Biochemist: What surface does this minibinder cover on its target, a MarR family winged helix-turn-helix transcriptional regulator from Lactobacillaceae?

The target sequence is: MDEILLSLNDVSKKHQLRILHNTKANGLTIAEWNLLNQIINGNNTQDKISMQTGLDISTLSRQLKRLVEKSMIIKKAIGHDKRQLVYTATNKGQQSFENIELLNKDLDGKIFNQWSDEEKQVIQKLILRLNNSLSQI

The starting binder is: SDAEDRRAAAELIAEARALVAEIEALLRSGDPGAEAEIQRLLNRLLDVAQEIAEYLDNADLMFTVQQRMGGPYSEEEIIDFLEAFQNYANQ

In silico complex, binder last:
């Protein structure tokens, strides 16, 4: 494998570990943080989340249960017959989500602290070009 | 907390072991009609393994799972992951 592609894999792994540290500091896995994000952004039923994410229904049901157990979301029965379940972020869930966003923004600042705007523009352009090359094959 | 994370991981490890057994049974059956179900079960196993790794702060397992995501998977890839996961789970 080309040295550039090996380096890209390593950078991605290191970044994901830093993100995990930030989510775990707020009591969430990355998977749970992503699910909480869906709910906060209005995808608040199993069907909506499944359509947006492609997650297996068993996986989704288990992760929703954990978010409820962690008091990050609540489950409500709605509709005339109370057959439709919706999920809503709690105050704790909203605060945890916002804290993780702040920690990830701080991480971004630390990563690029000594980068010029020109350097950031160049790498973004080159990463886009690499992505386009992969998409053409 | 650490105790909650270990409890969640224990539940996930139990689910993963059941998925491994189910995939192995389908592979042993040799039924060509089972391919789609094997792919679905393996994707589910990879999701479970990712969550185990996150709950246990296990970078090696996270990396192993991430490198295998994005099927469809060949029979060799399936067998290799099942062996890797079982070796990992038996530690």
């Amino acid at each position: 494998m080309d040295e550039i592609l090996l380096s890209l894999n390593d950078v991605s792994k290191k970044h994901q570990l830093r993100i995990l540290h930030n989510t775990k500091a707020n009591g969430l896995t990355i998977a749970e943080w992503n699910l909480l994000n869906q709910i906060i952004n209005g995808n608040n039923t199993q069907d909506k989340i499944s359509m947006q994410t492609g997650l297996d229904i068993s996986t989704l049901s288990r992760q929703l249960k954990r978010l409820v157990e962690k008091s990050m979301i609540i489950k409500k029965a709605i509709g005339h017959d109370k057959r439709q379940l919706v999920y809503t972020a709690t105050n704790k869930g909203q605060q945890s989500f916002e804290n993780i966003e702040l920690l990830n923004k701080d991480l971004d600042g630390k990563i690029f602290n000594q980068w010029s705007d020109e350097e950031k523009q160049v790498i973004q352009k080159l990463i886009l070009r690499l992505n386009n090359s992969l998409s053409q094959i | 907390s650490d105790a909650e994370d270990r409890r969640a991981a224990a539940e996930l490890i139990a689910e993963a072991r059941a998925l491994v057994a189910e995939i192995e049974a389908l592979l042993r059956s040799g039924d060509p009609g089972a391919e789609a179900e094997i792919q679905r079960l393996l994707n589910r196993l990879l999701d479970v393994a990712q969550e185990i790794a996150e709950y246990l702060d296990n970078a090696d397992l996270m990396f192993t799972v991430q490198q295998r995501m994005g099927g469809p998977y060949s029979e060799e890839e399936i067998i290799d992951f099942l062996e890797a996961f079982q070796n990992y789970a038996n530690q």

Structural biologist: A mostly helical surface, rich in positive charge from Lys13, Lys24, Arg62, Arg66 and Lys70, with nonpolar patches at Leu17, Leu20, Ile30 and Leu55. All the structures and changes in binding are computed predictions, not measurements. Each trial modifies the reference, meaning the best design so far, and its substitutions carry forward only if it improves on that design.

Biochemist: What does Tyr55Leu do in the binder's second helix?

Structural biologist: The modelled interaction gets much weaker. Leucine keeps the backbone hydrogen bond to target Lys24 and the contact with Thr29, but cannot make tyrosine's hydrogen bond to Glu32. Binder Glu11 also loses its salt bridge to target Arg66.

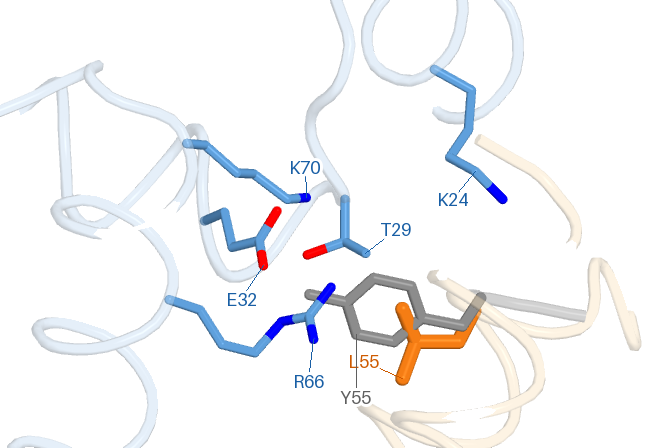
Tyr55Leu, with the old side chain gray, the new one orange, and target Lys24, Thr29, Glu32, Arg66 and Lys70 blue. In every panel, a dashed line is a polar contact in that particular model; a bond that most other predictions lack is treated as absent in the text.

Biochemist: And Gln66Thr, in the third helix?

Structural biologist: The prediction is essentially unchanged, so glutamine stays. Either residue only grazes target Gln16, and a new contact between binder Met62 and that glutamine brings no evident benefit.

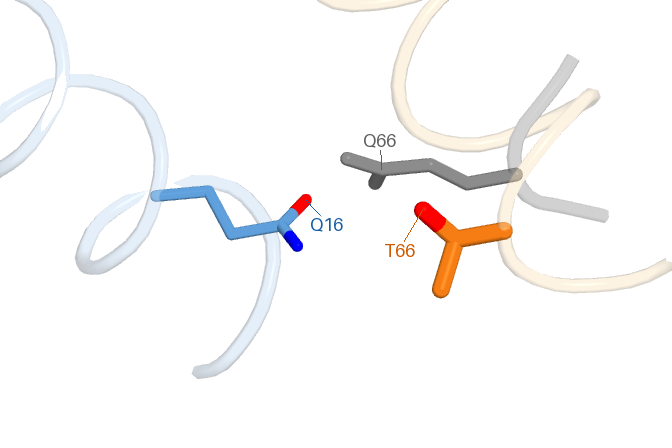
Gln66Thr beside target Gln16.

Biochemist: What about Phe63Tyr with Gln66Leu, on that same helix?

Structural biologist: The pair comes out behind in the prediction. Tyrosine retains phenylalanine's contact with target Lys13 and adds Asn9, while leucine, like glutamine, hardly reaches target Gln16. These contacts don't explain the decline, and neither substitution can be blamed alone.

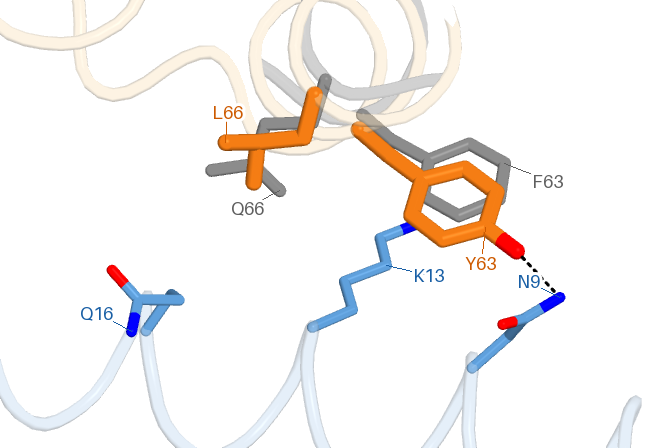
Phe63Tyr and Gln66Leu with target Asn9, Lys13 and Gln16.

Biochemist: How does Leu12Glu fare in the first helix?

Structural biologist: It is strongly disfavored by the calculation. Leucine lies against target Arg62 and Arg66, whereas the glutamate variant cannot be placed reliably on the target. An acid near arginines sounds attractive, but their side chains also have hydrocarbon stems, which may need a nonpolar partner here.

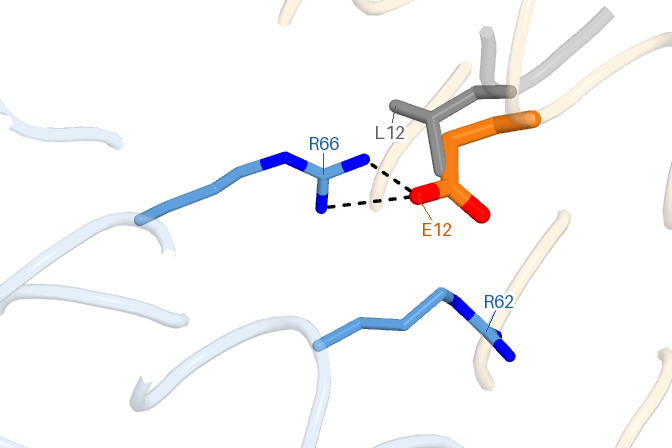
Leu12Glu with target Arg62 and Arg66.

Biochemist: What happens with Asp47His, in the second helix?

Structural biologist: The modelled interaction gets stronger, and His47 joins the reference. Aspartate only skims target Leu55 and Thr59, while histidine rests against Leu55. A ring probably suits that nonpolar neighbor better than a short, charged side chain.

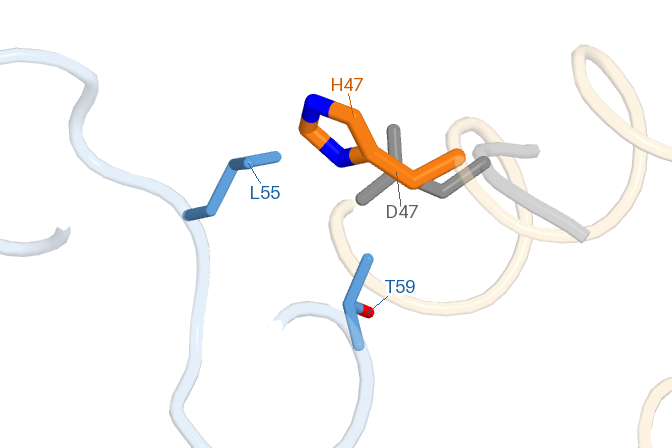
Asp47His near target Leu55 and Thr59.

Biochemist: And reversing a charge in the first helix, with Glu11Lys?

Structural biologist: That is expected to hurt badly. Glutamate forms a salt bridge with target Arg66, but lysine finds no lasting partner. Bringing a positive charge toward this basic patch may also cause repulsion.

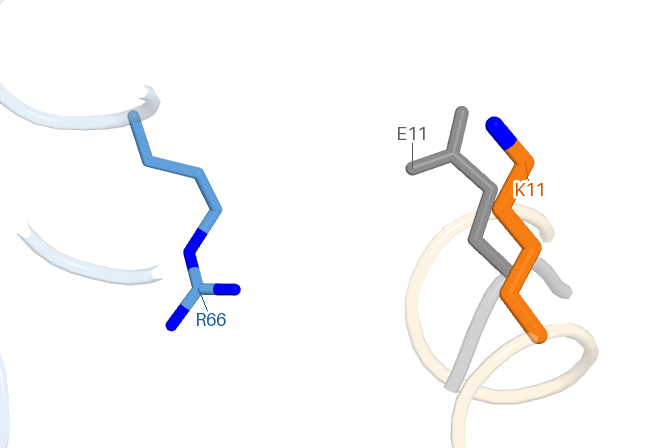
Glu11Lys with target Arg66.

Biochemist: What about Ala8Gln, a turn away?

Structural biologist: It is about level by the score and isn't kept. Alanine scarcely meets target Arg66, while glutamine leans on it and forms a hydrogen bond. Binder Asn43 also gains a hydrogen bond to the backbone of target Gly54. However, binder Glu11 and Tyr55 lose their contacts with Arg66, and Tyr55 its bond to target Glu32, so gains and losses may cancel.

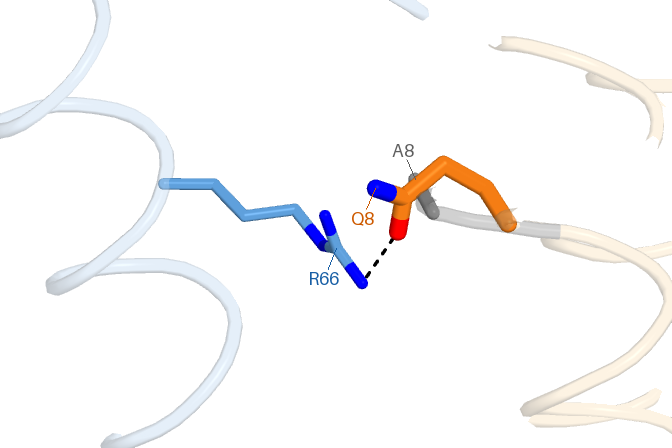
Ala8Gln beside target Arg66.

Biochemist: How does Glu51Asp do in the second helix?

Structural biologist: It falls far behind in the prediction. Glutamate makes salt bridges to target Arg62 and Arg66 and a hydrogen bond to Gln63. Aspartate, with the same charge but one carbon fewer, only brushes Ala31, Arg62 and Gln63, suggesting that reach matters. Binder Arg44 also loses contact with target Asp56.

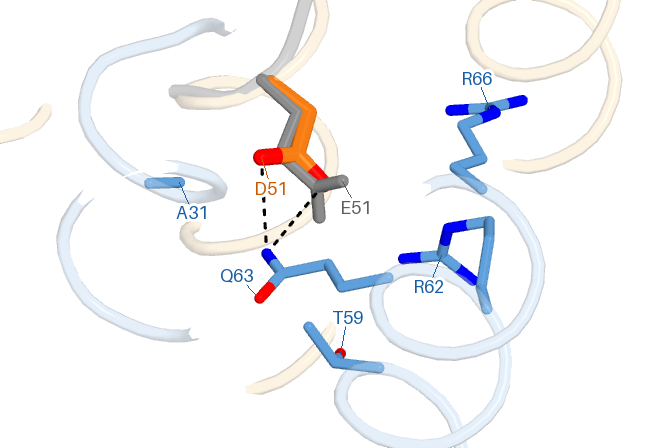
Glu51Asp among target Ala31, Arg62, Gln63 and Arg66.

Biochemist: And Arg44Met, earlier in that helix?

Structural biologist: The calculation favors it, so the reference now carries Met44 alongside His47. Arginine touches target Asp56 and hydrogen bonds to Ser58, whereas methionine makes only glancing contact with those residues and Thr59. That doesn't explain the gain, though a new hydrogen bond from binder Tyr55 to target Lys70 may contribute, as may removing a positive charge.

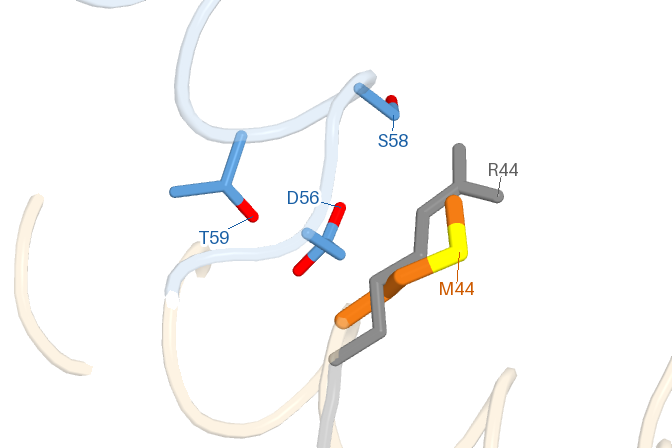
Arg44Met near target Asp56, Ser58 and Thr59.

Biochemist: What comes of combining Met44Ala and Glu51Ile?

Structural biologist: The result is far inferior by the score. Alanine remains at the fringe, near target Asp56. Isoleucine sits against target Ala31 and Gln63 but gives up the salt bridge to Arg62 and the hydrogen bond to Gln63. Binder His47 also parts from target Thr59, and binder Tyr55 from target Lys70. Losing glutamate is a plausible cause, though this trial doesn't isolate it.

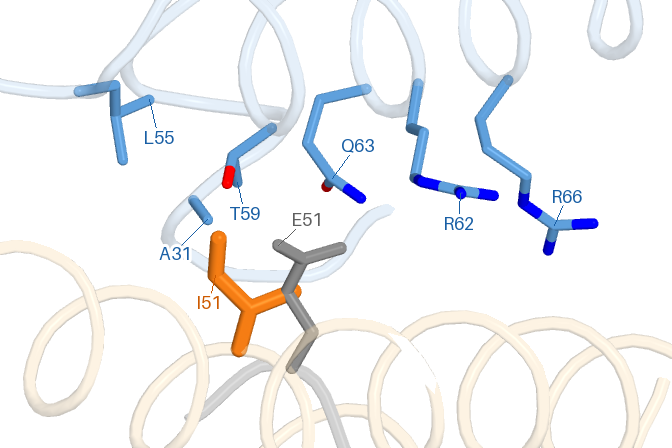
Glu51Ile with target Ala31, Thr59, Arg62 and Gln63.

Biochemist: What does Glu51Asp do now that Met44 is present?

Structural biologist: The modelled interaction gets weaker, though less sharply than before. Aspartate keeps the salt bridge to target Arg62 but loses Gln63. New contacts from binder Asn43 to target Asp56 and binder Met44 to target Ser58 apparently don't compensate.

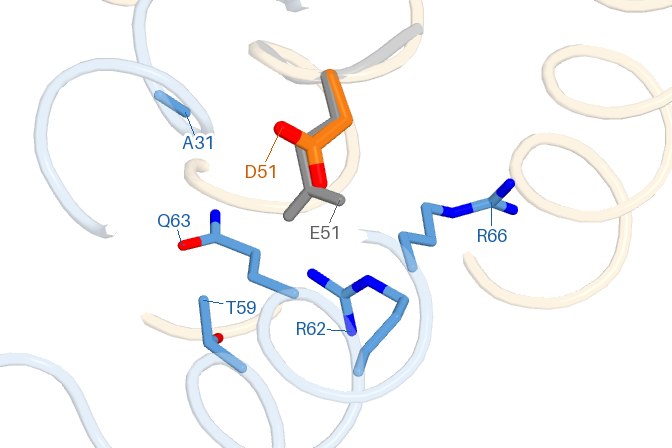
Glu51Asp with target Thr59, Arg62, Gln63 and Arg66.

Biochemist: How about Ala53Gly in the second helix with Gln66Asn in the third?

Structural biologist: Together they come out ahead in the prediction, and both enter the reference. Neither alanine nor glycine at position 53 holds a target contact. Glutamine hydrogen bonds to target Gln16 in the preceding reference, while asparagine merely grazes it, and binder Ala59 loses contact with target Leu17. The contacts don't account for the improvement, and the credit can't be divided.

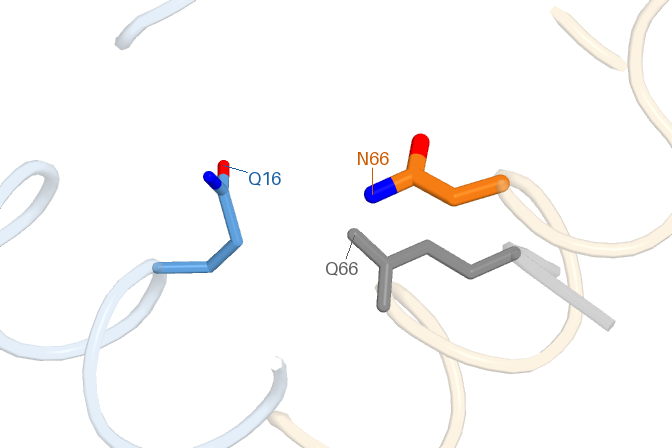
Gln66Asn beside target Gln16.

Biochemist: What about Glu54Leu, near the end of the second helix?

Structural biologist: It is heavily disfavored by the calculation. Glutamate nestles against target Leu20, Thr29 and Ile30 and hydrogen bonds to the backbone of Ile30 and Ala31. With leucine, no dependable arrangement of the complex emerges. Its side chain cannot accept those bonds, which probably anchor the binder.

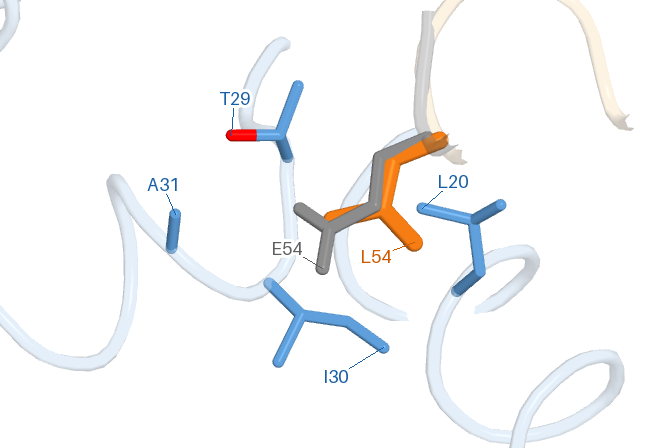
Glu54Leu, laid onto the earlier design's pose, with target Leu20, Thr29, Ile30 and Ala31.

Biochemist: And Asp57Trp in the following loop, together with Asn66His?

Structural biologist: That combination is expected to hurt. Tryptophan spreads over target Leu20, His21 and Lys24, replacing aspartate's salt bridge to Lys24. Histidine loses asparagine's faint contact with target Gln16, while binder Ala59 regains target Leu17. The charge pair may be worth more than the added packing, but either substitution could be responsible.

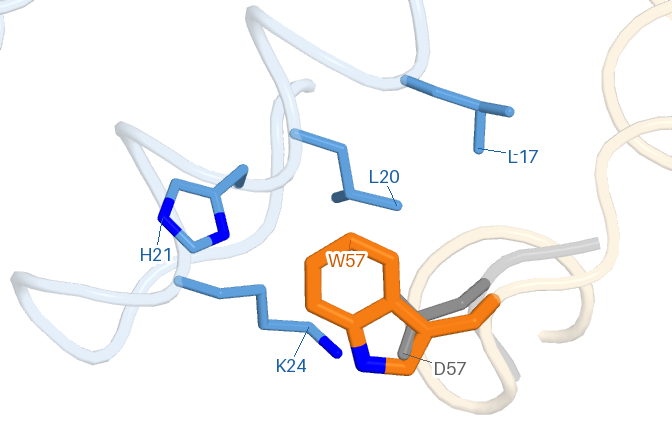
Asp57Trp with target Leu17, Leu20, His21 and Lys24.

Biochemist: What does Phe63Leu do on its own?

Structural biologist: The calculation finds little difference, so phenylalanine stays. Leucine keeps target Asn9 and Lys13 but loses Ser12, while binder Ala59 picks up target Lys13 and Leu17. An aromatic ring seems dispensable here.

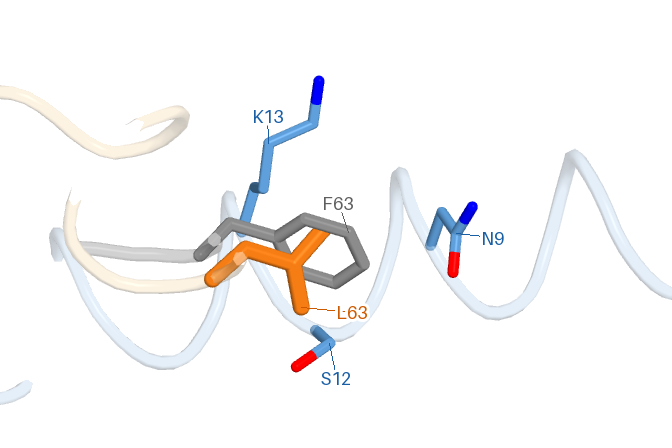
Phe63Leu near target Asn9, Ser12 and Lys13.

Biochemist: How does Glu51His compare with the reference?

Structural biologist: The modelled interaction becomes far weaker. Histidine hydrogen bonds to target Thr29 and touches Glu32 and Gln63, but lacks glutamate's salt bridge to Arg62 and hydrogen bond to Gln63. Binder Tyr55 also loses target Arg66 and Lys70, although binder Ala59 recovers target Leu17. Taken with aspartate and isoleucine, this suggests position 51 needs both charge and length.

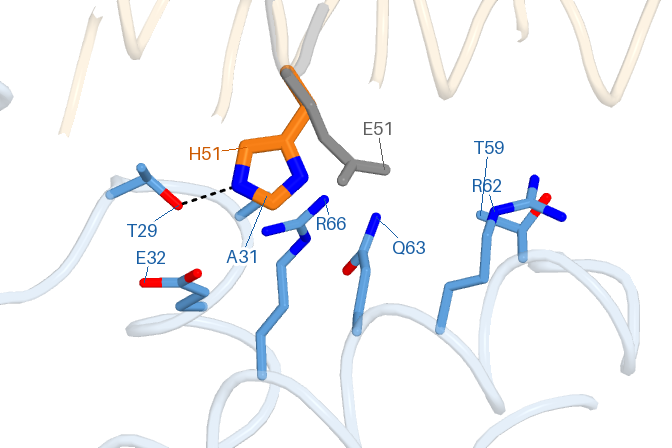
Glu51His among target Thr29, Glu32, Arg62 and Gln63.

Biochemist: And Leu12Phe?

Structural biologist: By the score, it is much inferior. Leucine contacts target Arg62 in this reference, and phenylalanine reaches Arg66 as well. Binder Ala59 gains target Leu17, but packing is lost between binder Glu51 and target Gln63, and between binder Tyr55 and target Arg66. The larger ring may disturb its neighbors.

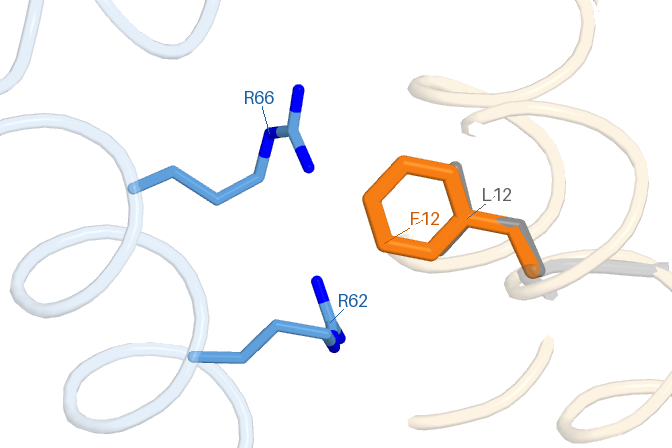
Leu12Phe with target Arg62 and Arg66.

Biochemist: What about Asp5Tyr in the first helix, paired with Phe63Trp?

Structural biologist: The prediction puts the pair behind. Tyrosine lies against target Lys24 without aspartate's salt bridge, while tryptophan covers target Asn9, Ser12 and Lys13, as phenylalanine does. Binder Glu54 gains a hydrogen bond to target Thr29 and binder Ala59 meets target Leu17, but binder Met62 leaves target Gln16. The lost salt bridge may matter, though the two effects can't be separated.

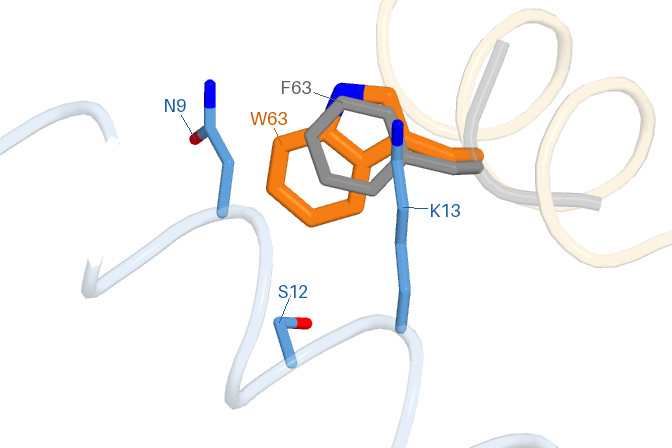
Phe63Trp near target Asn9, Ser12 and Lys13.

Biochemist: Which design is best overall?

Structural biologist: The one carrying Arg44Met, Asp47His, Ala53Gly and Gln66Asn, which comes out far ahead of the start in the prediction and has a confidently modelled interface.

Its sequence is: SDAEDRRAAAELIAEARALVAEIEALLRSGDPGAEAEIQRLLNMLLHVAQEIGEYLDNADLMFTVNQRMGGPYSEEEIIDFLEAFQNYANQ

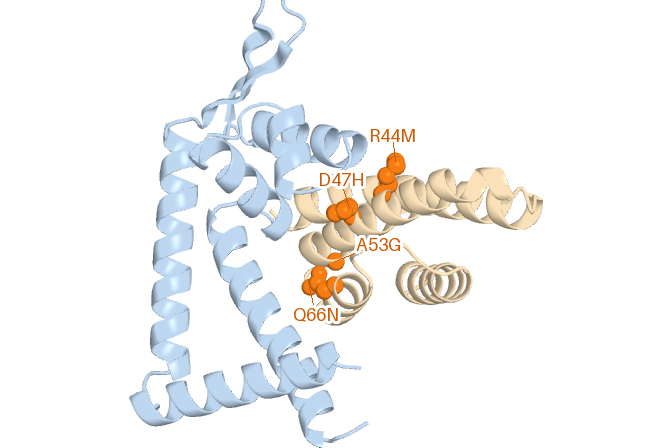
The final complex, with the target pale blue, the binder pale orange, and side chains that differ from the start as orange spheres.

Biochemist: So what does this target want from a binder?

Structural biologist: The predictions favor precisely placed acids: binder Glu51 reaching target Arg62 and Gln63, and binder Glu54 bonding to the backbone of target Ile30 and Ala31. Around them, binder Asp5 and Asp57 pair with target Lys24, binder Glu15 with target Arg62, and binder Asp60 with target Lys13, though no trial isolates those pairs.

They also favor tyrosine at binder position 55, for both packing and hydrogen bonding, leucine at 12 against target Arg62, histidine at 47 against target Leu55, and methionine over arginine at 44. Position 63 accepts phenylalanine or leucine, while Gly53 and Asn66 are supported only together.

The predictions argue against lysine at binder position 11, an acid or a bulky ring at 12, leucine at 54 or 55, and shortening or neutralizing Glu51. On this surface, extra packing is not expected to make up for losing those central polar contacts.